A methionine sat in the middle of the site, on a helix of the target, a DUF7793 domain-containing protein from an unclassified Marinomonas. Around it lay other hydrophobic side chains, with a lysine, an aspartate and a histidine nearby. Our binder was a 90-residue miniprotein that faced this surface with its first and fourth helices. All structures and binding effects described here were predicted by computer, and none was measured in a laboratory.

The target sequence: MFLDDLPFGLFMEIEPNIMEVIINEGVQISRQQIEQMEQGLLQKYQDHPYSLLINRKNAYSHEHDALSRVAELKNVEAMAIIAYTDATAIAAKMHLLYSNNIQIFTDKASALNWLKQNQ

The starting binder: MSEKQELVEDILNYFLKKYGSEDDKEFVKFLRKVFIKNPDKISLKELKKEFKKHKPKEILKEFRGQIKILLKFFFPDLSDEEAEDILKPD

Each design mutated the binder and was compared with the template, meaning the best design up to that point.

We begin with Lys68Ala, at a helix 4 position that had no steady contact with the target. It was predicted to be neutral. The alanine made no contact either, so this side chain probably mattered little to the interface.

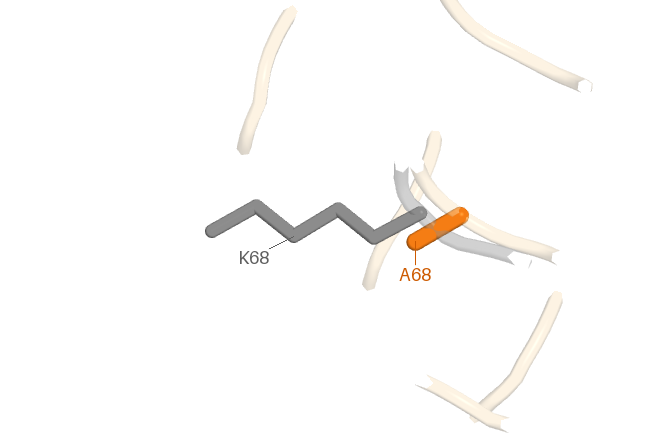
Lys68Ala, with the old side chain gray and the new one orange; target residues, blue in these close-ups, were too distant to be drawn. The close-ups each come from a single predicted structure, whose polar contacts are dashed; only those that persist from model to model count as bonds in the text.

Phe73Tyr added a hydroxyl to a helix 4 ring that rested against the target's Leu97 and Tyr98. Computed binding stayed about level. Tyrosine kept the same partners, suggesting that either ring could cover this patch.

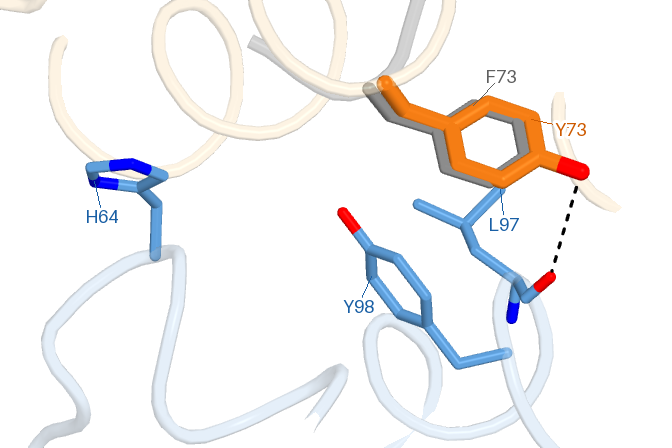
Phe73Tyr with target residues His64, Leu97 and Tyr98.

Leu7Tyr + Ile11Leu + Phe73His changed that ring along with two helix 1 residues: Leu7, which touched the target's Lys93, Leu96 and Leu97, and Ile11, which touched its Met94. The result was a large predicted loss, and the binder could not be placed reliably. Reshaping so much hydrophobic surface may have spoiled the fit, though no single mutation could be blamed.

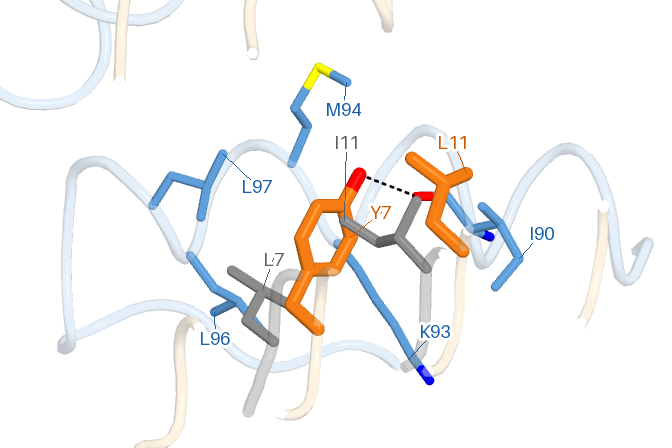
Leu7Tyr and Ile11Leu with target residues Ile90, Lys93, Met94, Leu96 and Leu97.

Ile11Leu + Gln66Met + Ile69Ala altered residues that all met the target's Met94, with Ile69 also reaching its Leu67. Computed binding went down. Leu11 and Met66 kept Met94 and added target Ile90, but Ala69 only grazed its neighbors. The space left by shrinking Ile69 was one possible cause.

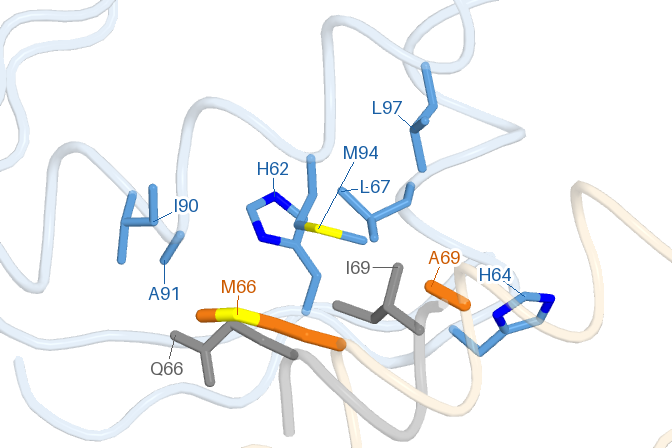
Gln66Met and Ile69Ala with target residues including His64, Leu67, Ile90, Ala91 and Met94.

Leu70Pro replaced a helix 4 leucine that lay against the target's Leu97. It was computed to be strongly unfavorable, and no dependable bound structure emerged. Proline lacks the backbone hydrogen that a helix needs, so it probably distorted this one.

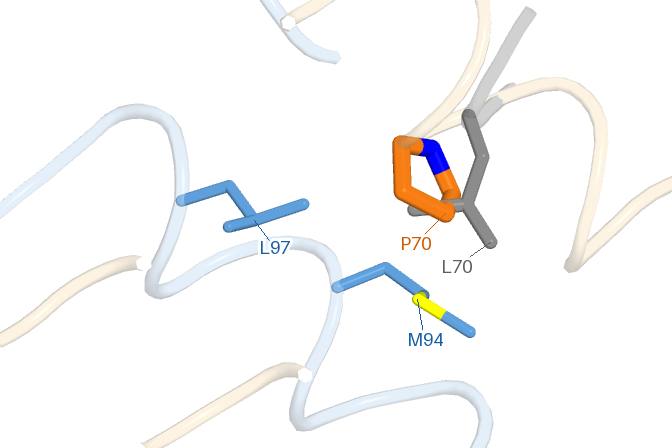
Leu70Pro with target residues Met94 and Leu97.

Leu7Met + Ile69Leu + Phe73Tyr swapped in similar side chains where the binder touched the target's Lys93, Leu96 and Leu97, its Leu67 and Met94, and its Leu97 and Tyr98, respectively. The predicted effect was sharply negative. Met7 retained only Leu96, although Leu69 added target His64 and Tyr73 hydrogen-bonded to the Leu97 backbone. Since Phe73Tyr alone had been neutral, suspicion fell on the other mutations or the combination.

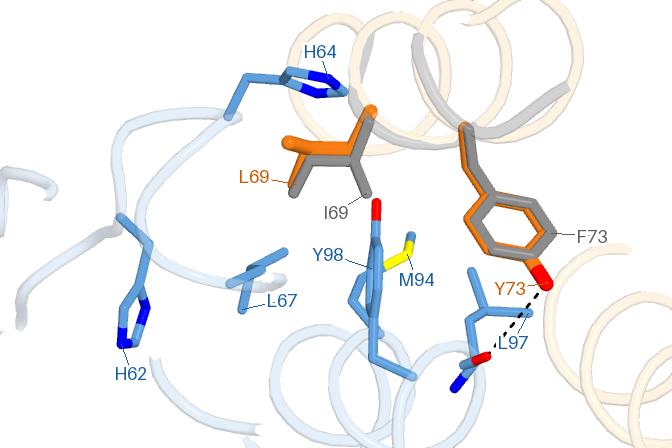
Ile69Leu and Phe73Tyr with target residues including His64, Leu67, Met94, Leu97 and Tyr98.

Asp10Asn removed the charge from a helix 1 residue that formed a salt bridge with the target's Lys93. Computed binding hardly moved. The asparagine had no lasting contact, so the bridge apparently contributed little, as is common for charge pairs exposed to water.

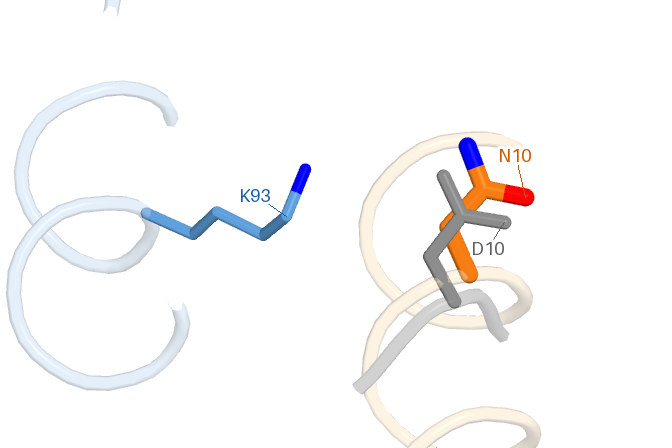
Asp10Asn with target residue Lys93.

Gln66Arg put a positive charge on helix 4, where glutamine had leaned on the target's Met94. Computed binding fell steeply. Arginine kept Met94 and reached target Ala91, and other binder residues gained contacts too. Those additions did not explain the loss, but a long, charged side chain may have been costly to bury against nonpolar neighbors.

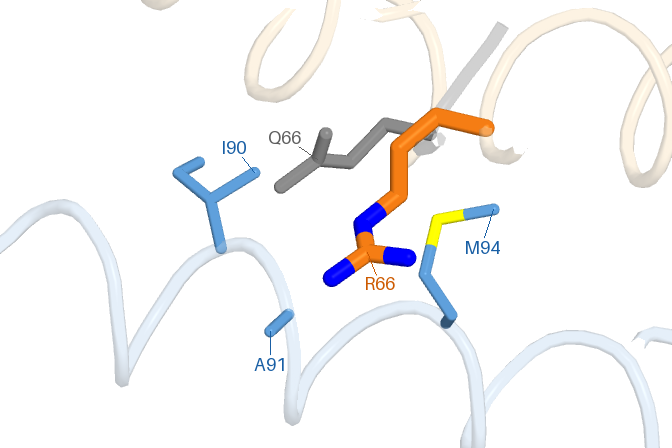
Gln66Arg with target residues Ile90, Ala91 and Met94.

Phe15Tyr changed a helix 1 residue with no regular target contact. It was computed to be favorable, and this design became the template. The tyrosine only brushed the target's Met94, but binder residues Ile11, Tyr14 and Ile69 gained contacts with target Ile90, Ala87 and His64, respectively. The benefit may have been indirect, through a small shift in how the helices sat.

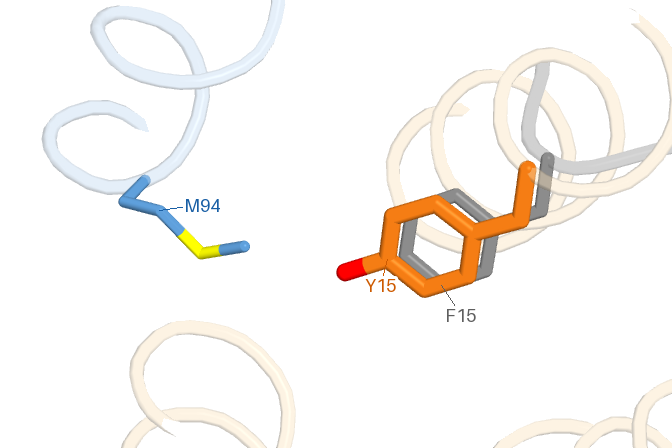
Phe15Tyr with target residue Met94.

Ile11Val + Ile69Thr + Lys72Glu came next. Ile11 touched the target's Ile90 and Met94, Ile69 touched its His64, Leu67 and Met94, and Lys72 on helix 4 hydrogen-bonded to His64. Together they were predicted to be neutral. Val11 and Glu72 preserved their contacts, while Thr69 kept only Met94. Smaller side chains that branch like isoleucine seemed tolerable, and histidine can hydrogen-bond with either charge.

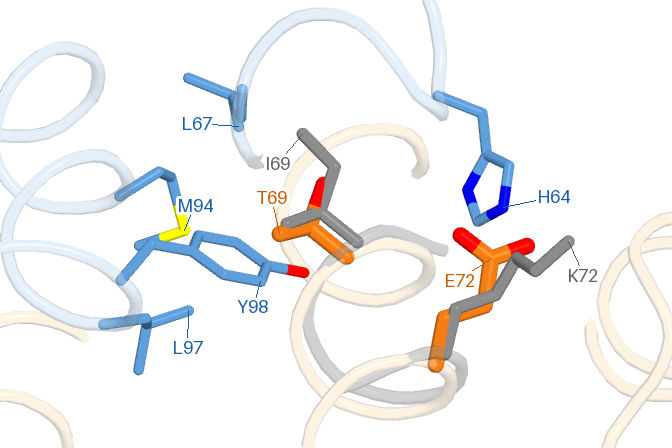
Ile69Thr and Lys72Glu with target residues including His64, Leu67 and Met94.

Glu3Arg reversed a charge near the start of helix 1, where glutamate had no stable partner on the target. There was no clear predicted gain or loss. Arginine hydrogen-bonded to the target's Asn100 and the backbone of its Leu96 and Ser99, but at this edge such bonds may merely have replaced bonds to water.

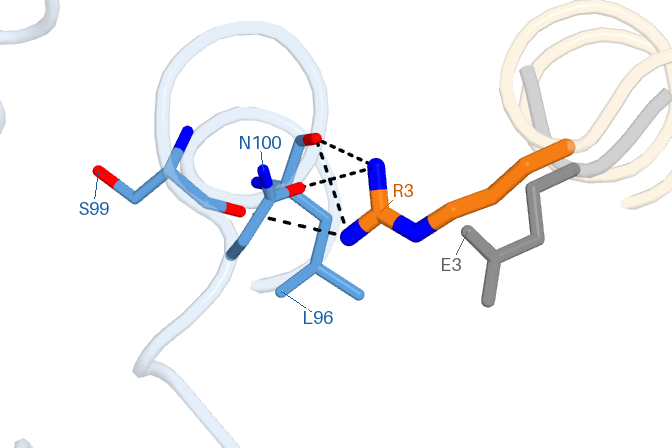
Glu3Arg with target residues Leu96, Ser99 and Asn100.

In Lys4His + Leu70Pro + Lys72Arg, the original lysines hydrogen-bonded to the target's Leu97 backbone and His64, respectively, and Leu70 touched its Met94 and Leu97. The combination was predicted to be highly deleterious. The binder's position became uncertain, as it had with Leu70Pro alone, so the proline was probably sufficient explanation.

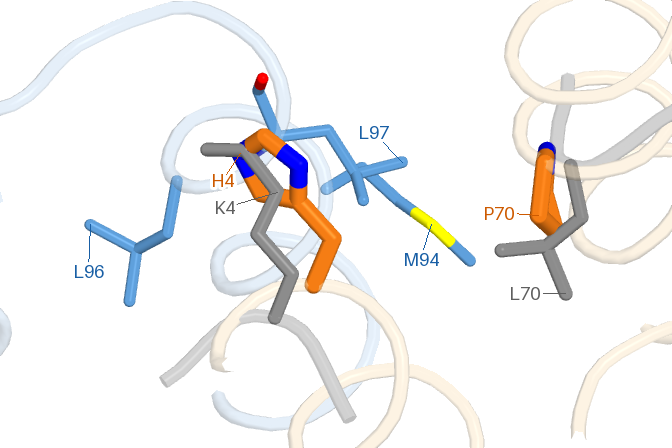
Lys4His and Leu70Pro with target residues Met94, Leu96 and Leu97.

Leu7Glu + Asp10Asn + Lys72Glu changed the leucine against the target's Lys93, Leu96 and Leu97, the aspartate paired with Lys93, and the lysine bonded to His64. A large predicted loss followed. Glu7 formed a salt bridge with Lys93 but lost Leu97, as did the binder's Leu70, and Glu72 made no hydrogen bond. Asp10Asn and Lys72Glu had appeared in neutral designs, making the charge at hydrophobic position 7 the likeliest cause.

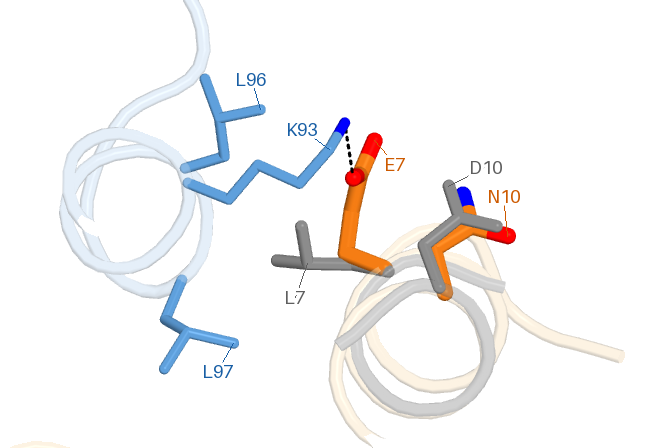
Leu7Glu and Asp10Asn with target residues Lys93, Leu96 and Leu97.

Asp10Glu lengthened the acid paired with the target's Lys93. The predicted effect was negligible. Glutamate kept the salt bridge and also lay along the lysine, again suggesting a permissive position.

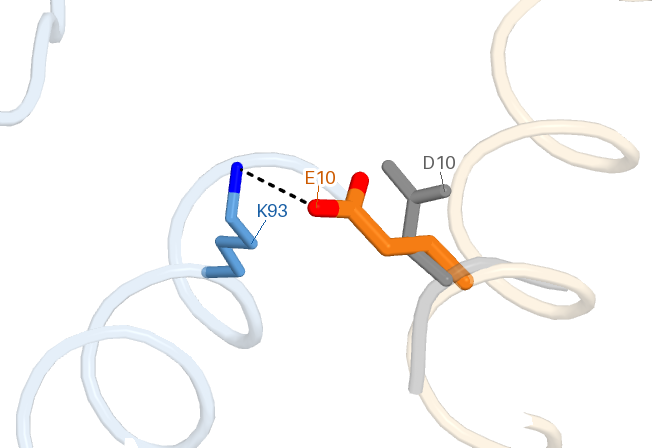
Asp10Glu with target residue Lys93.

Ile11Phe + Gln66Trp + Ile69Lys returned to the residues around the target's Met94, the isoleucines also touching its Ile90, His64 and Leu67 between them. This was computed to be very unfavorable, leaving no trustworthy model of the complex. Large rings and a charge may have been too much for this close-fitting region.

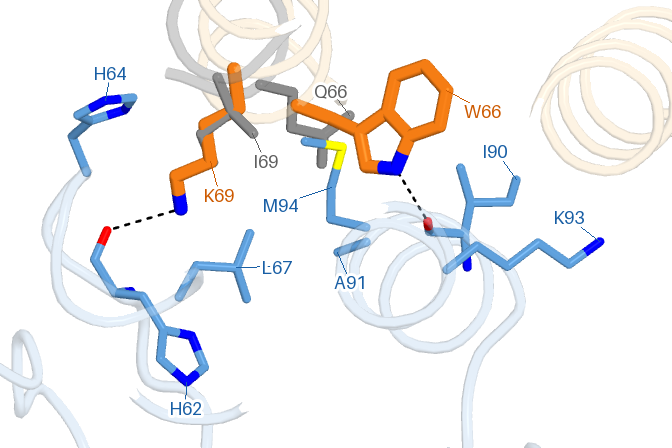
Ile69Lys and Gln66Trp with target residues including His64, Leu67, Ile90, Ala91 and Met94.

Leu7Ile + Asp10Ala + Tyr14Met ran along helix 1. Leu7 touched the target's Lys93, Leu96 and Leu97, Asp10 paired with Lys93, and Tyr14 covered its Asp86, Ala87 and Ile90. The predicted effect was negative. Ile7 kept the leucines, Ala10 lost contact, and Met14 shifted to target Ala89, Ile90 and Lys93. Any of these changes could have contributed.

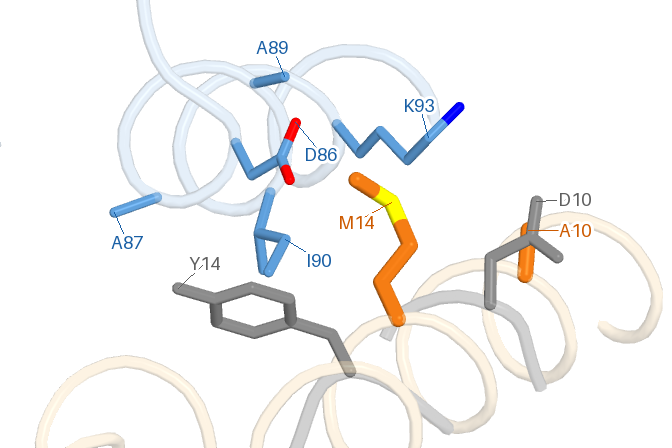
Tyr14Met and Asp10Ala with target residues Asp86, Ala87, Ala89, Ile90 and Lys93.

Tyr14Met alone then replaced the ring over the target's Asp86, Ala87 and Ile90. It was predicted to be deleterious. Methionine made the same shift, while the binder's Asp10 lost its salt bridge and Ile11 lost target Ile90. A flexible chain seemed a poor substitute for the broad ring, which could also account for the preceding loss.

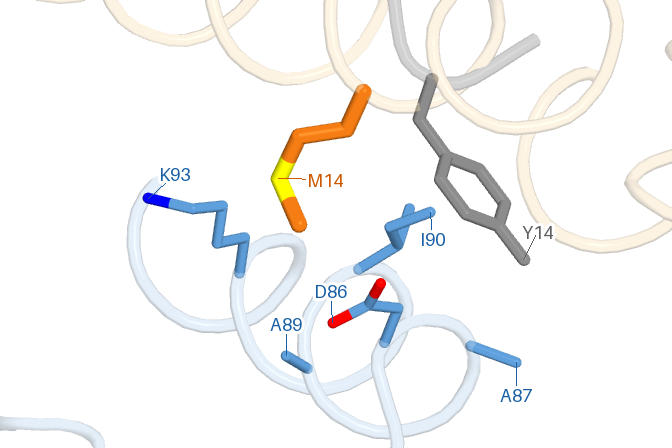
Tyr14Met with target residues Asp86, Ala87, Ala89, Ile90 and Lys93.

Lys4Ile + Leu70Phe + Phe73Leu surrounded the target's Leu97. Lys4 bonded to its backbone, while Leu70 and Phe73 touched it along with target Met94 and Tyr98, respectively. Computed binding dropped a long way. Ile4 made only glancing contact, Phe70 kept its partners, and Leu73 lost Tyr98. The missing bond, the missing ring or crowding at position 70 might each have mattered.

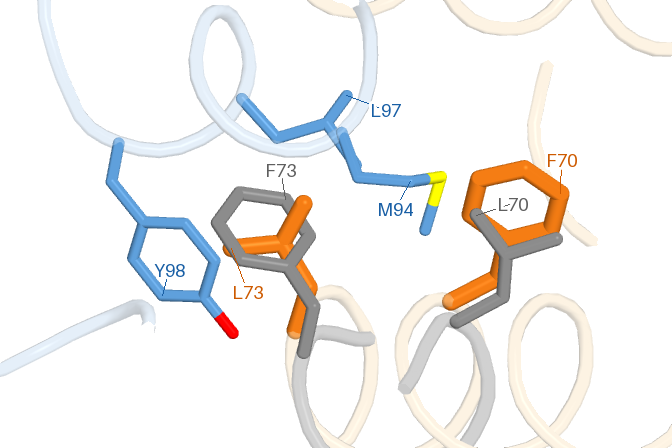
Leu70Phe and Phe73Leu with target residues Met94, Leu97 and Tyr98.

Glu3Arg + Leu7Ile + Lys33Tyr changed the leucine against the target's Lys93, Leu96 and Leu97, plus Glu3 and the helix 2 residue Lys33, neither in steady target contact. Computed binding went up, and this design became the template. Arg3 again bonded to the target's Leu96, Ser99 and Asn100, Ile7 kept the leucine's partners, and Tyr33 stayed off the interface. The binder's Asp10 and Ile11 settled against Lys93, while Lys4 lost its hydrogen bond and Leu70 lost Leu97. Glu3Arg alone had been neutral, so the gain presumably needed at least one of the other mutations.

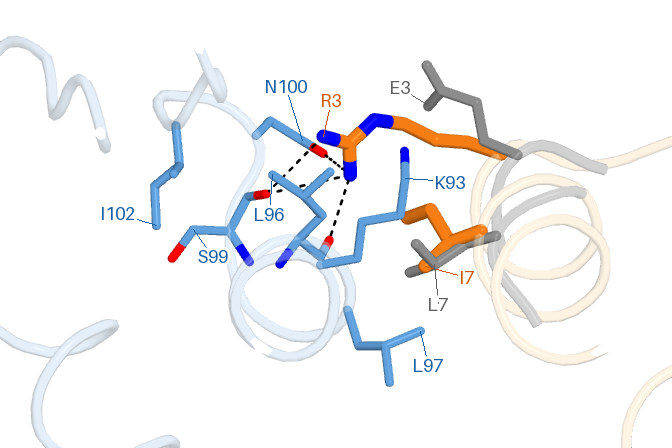
Leu7Ile and Glu3Arg with target residues including Lys93, Leu96, Leu97, Ser99 and Asn100.

That design was the best overall. Carrying Glu3Arg, Leu7Ile, Phe15Tyr and Lys33Tyr, it showed a large predicted gain over the start, with a confidently modelled interface.

The final binder: MSRKQEIVEDILNYYLKKYGSEDDKEFVKFLRYVFIKNPDKISLKELKKEFKKHKPKEILKEFRGQIKILLKFFFPDLSDEEAEDILKPD

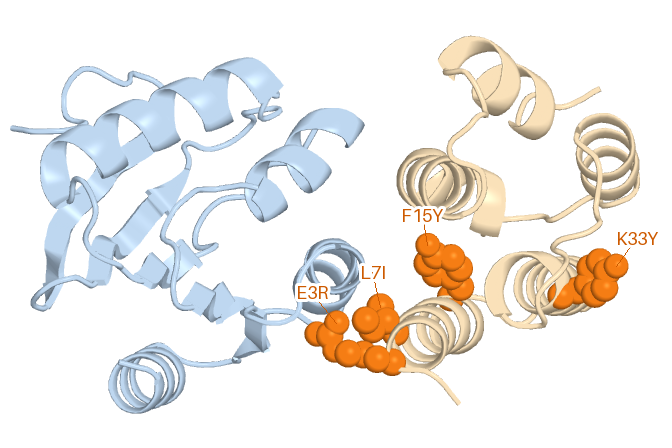
The whole final complex, with the target pale blue, the binder pale orange and side chains that differ from the start as orange spheres.

So what did this target want? The predictions favored close hydrophobic cover of its Ile90, Met94, Leu96, Leu97 and Tyr98. On the binder, that meant leucine or isoleucine at 7, isoleucine or a similar branched residue at 11 and 69, glutamine at 66, leucine at 70, and phenylalanine or tyrosine at 73. Tyrosine was preferred over methionine at 14 and over phenylalanine at 15.

The polar rim looked more forgiving. Binder position 10 could give up its salt bridge, position 72 accepted either charge in a combined design, and arginine at 3 added hydrogen bonds without a predicted gain on its own. The predictions argued against proline at 70 and arginine at 66 and, less directly, against charge at 7 or 69 and large rings crowded around the target's Met94.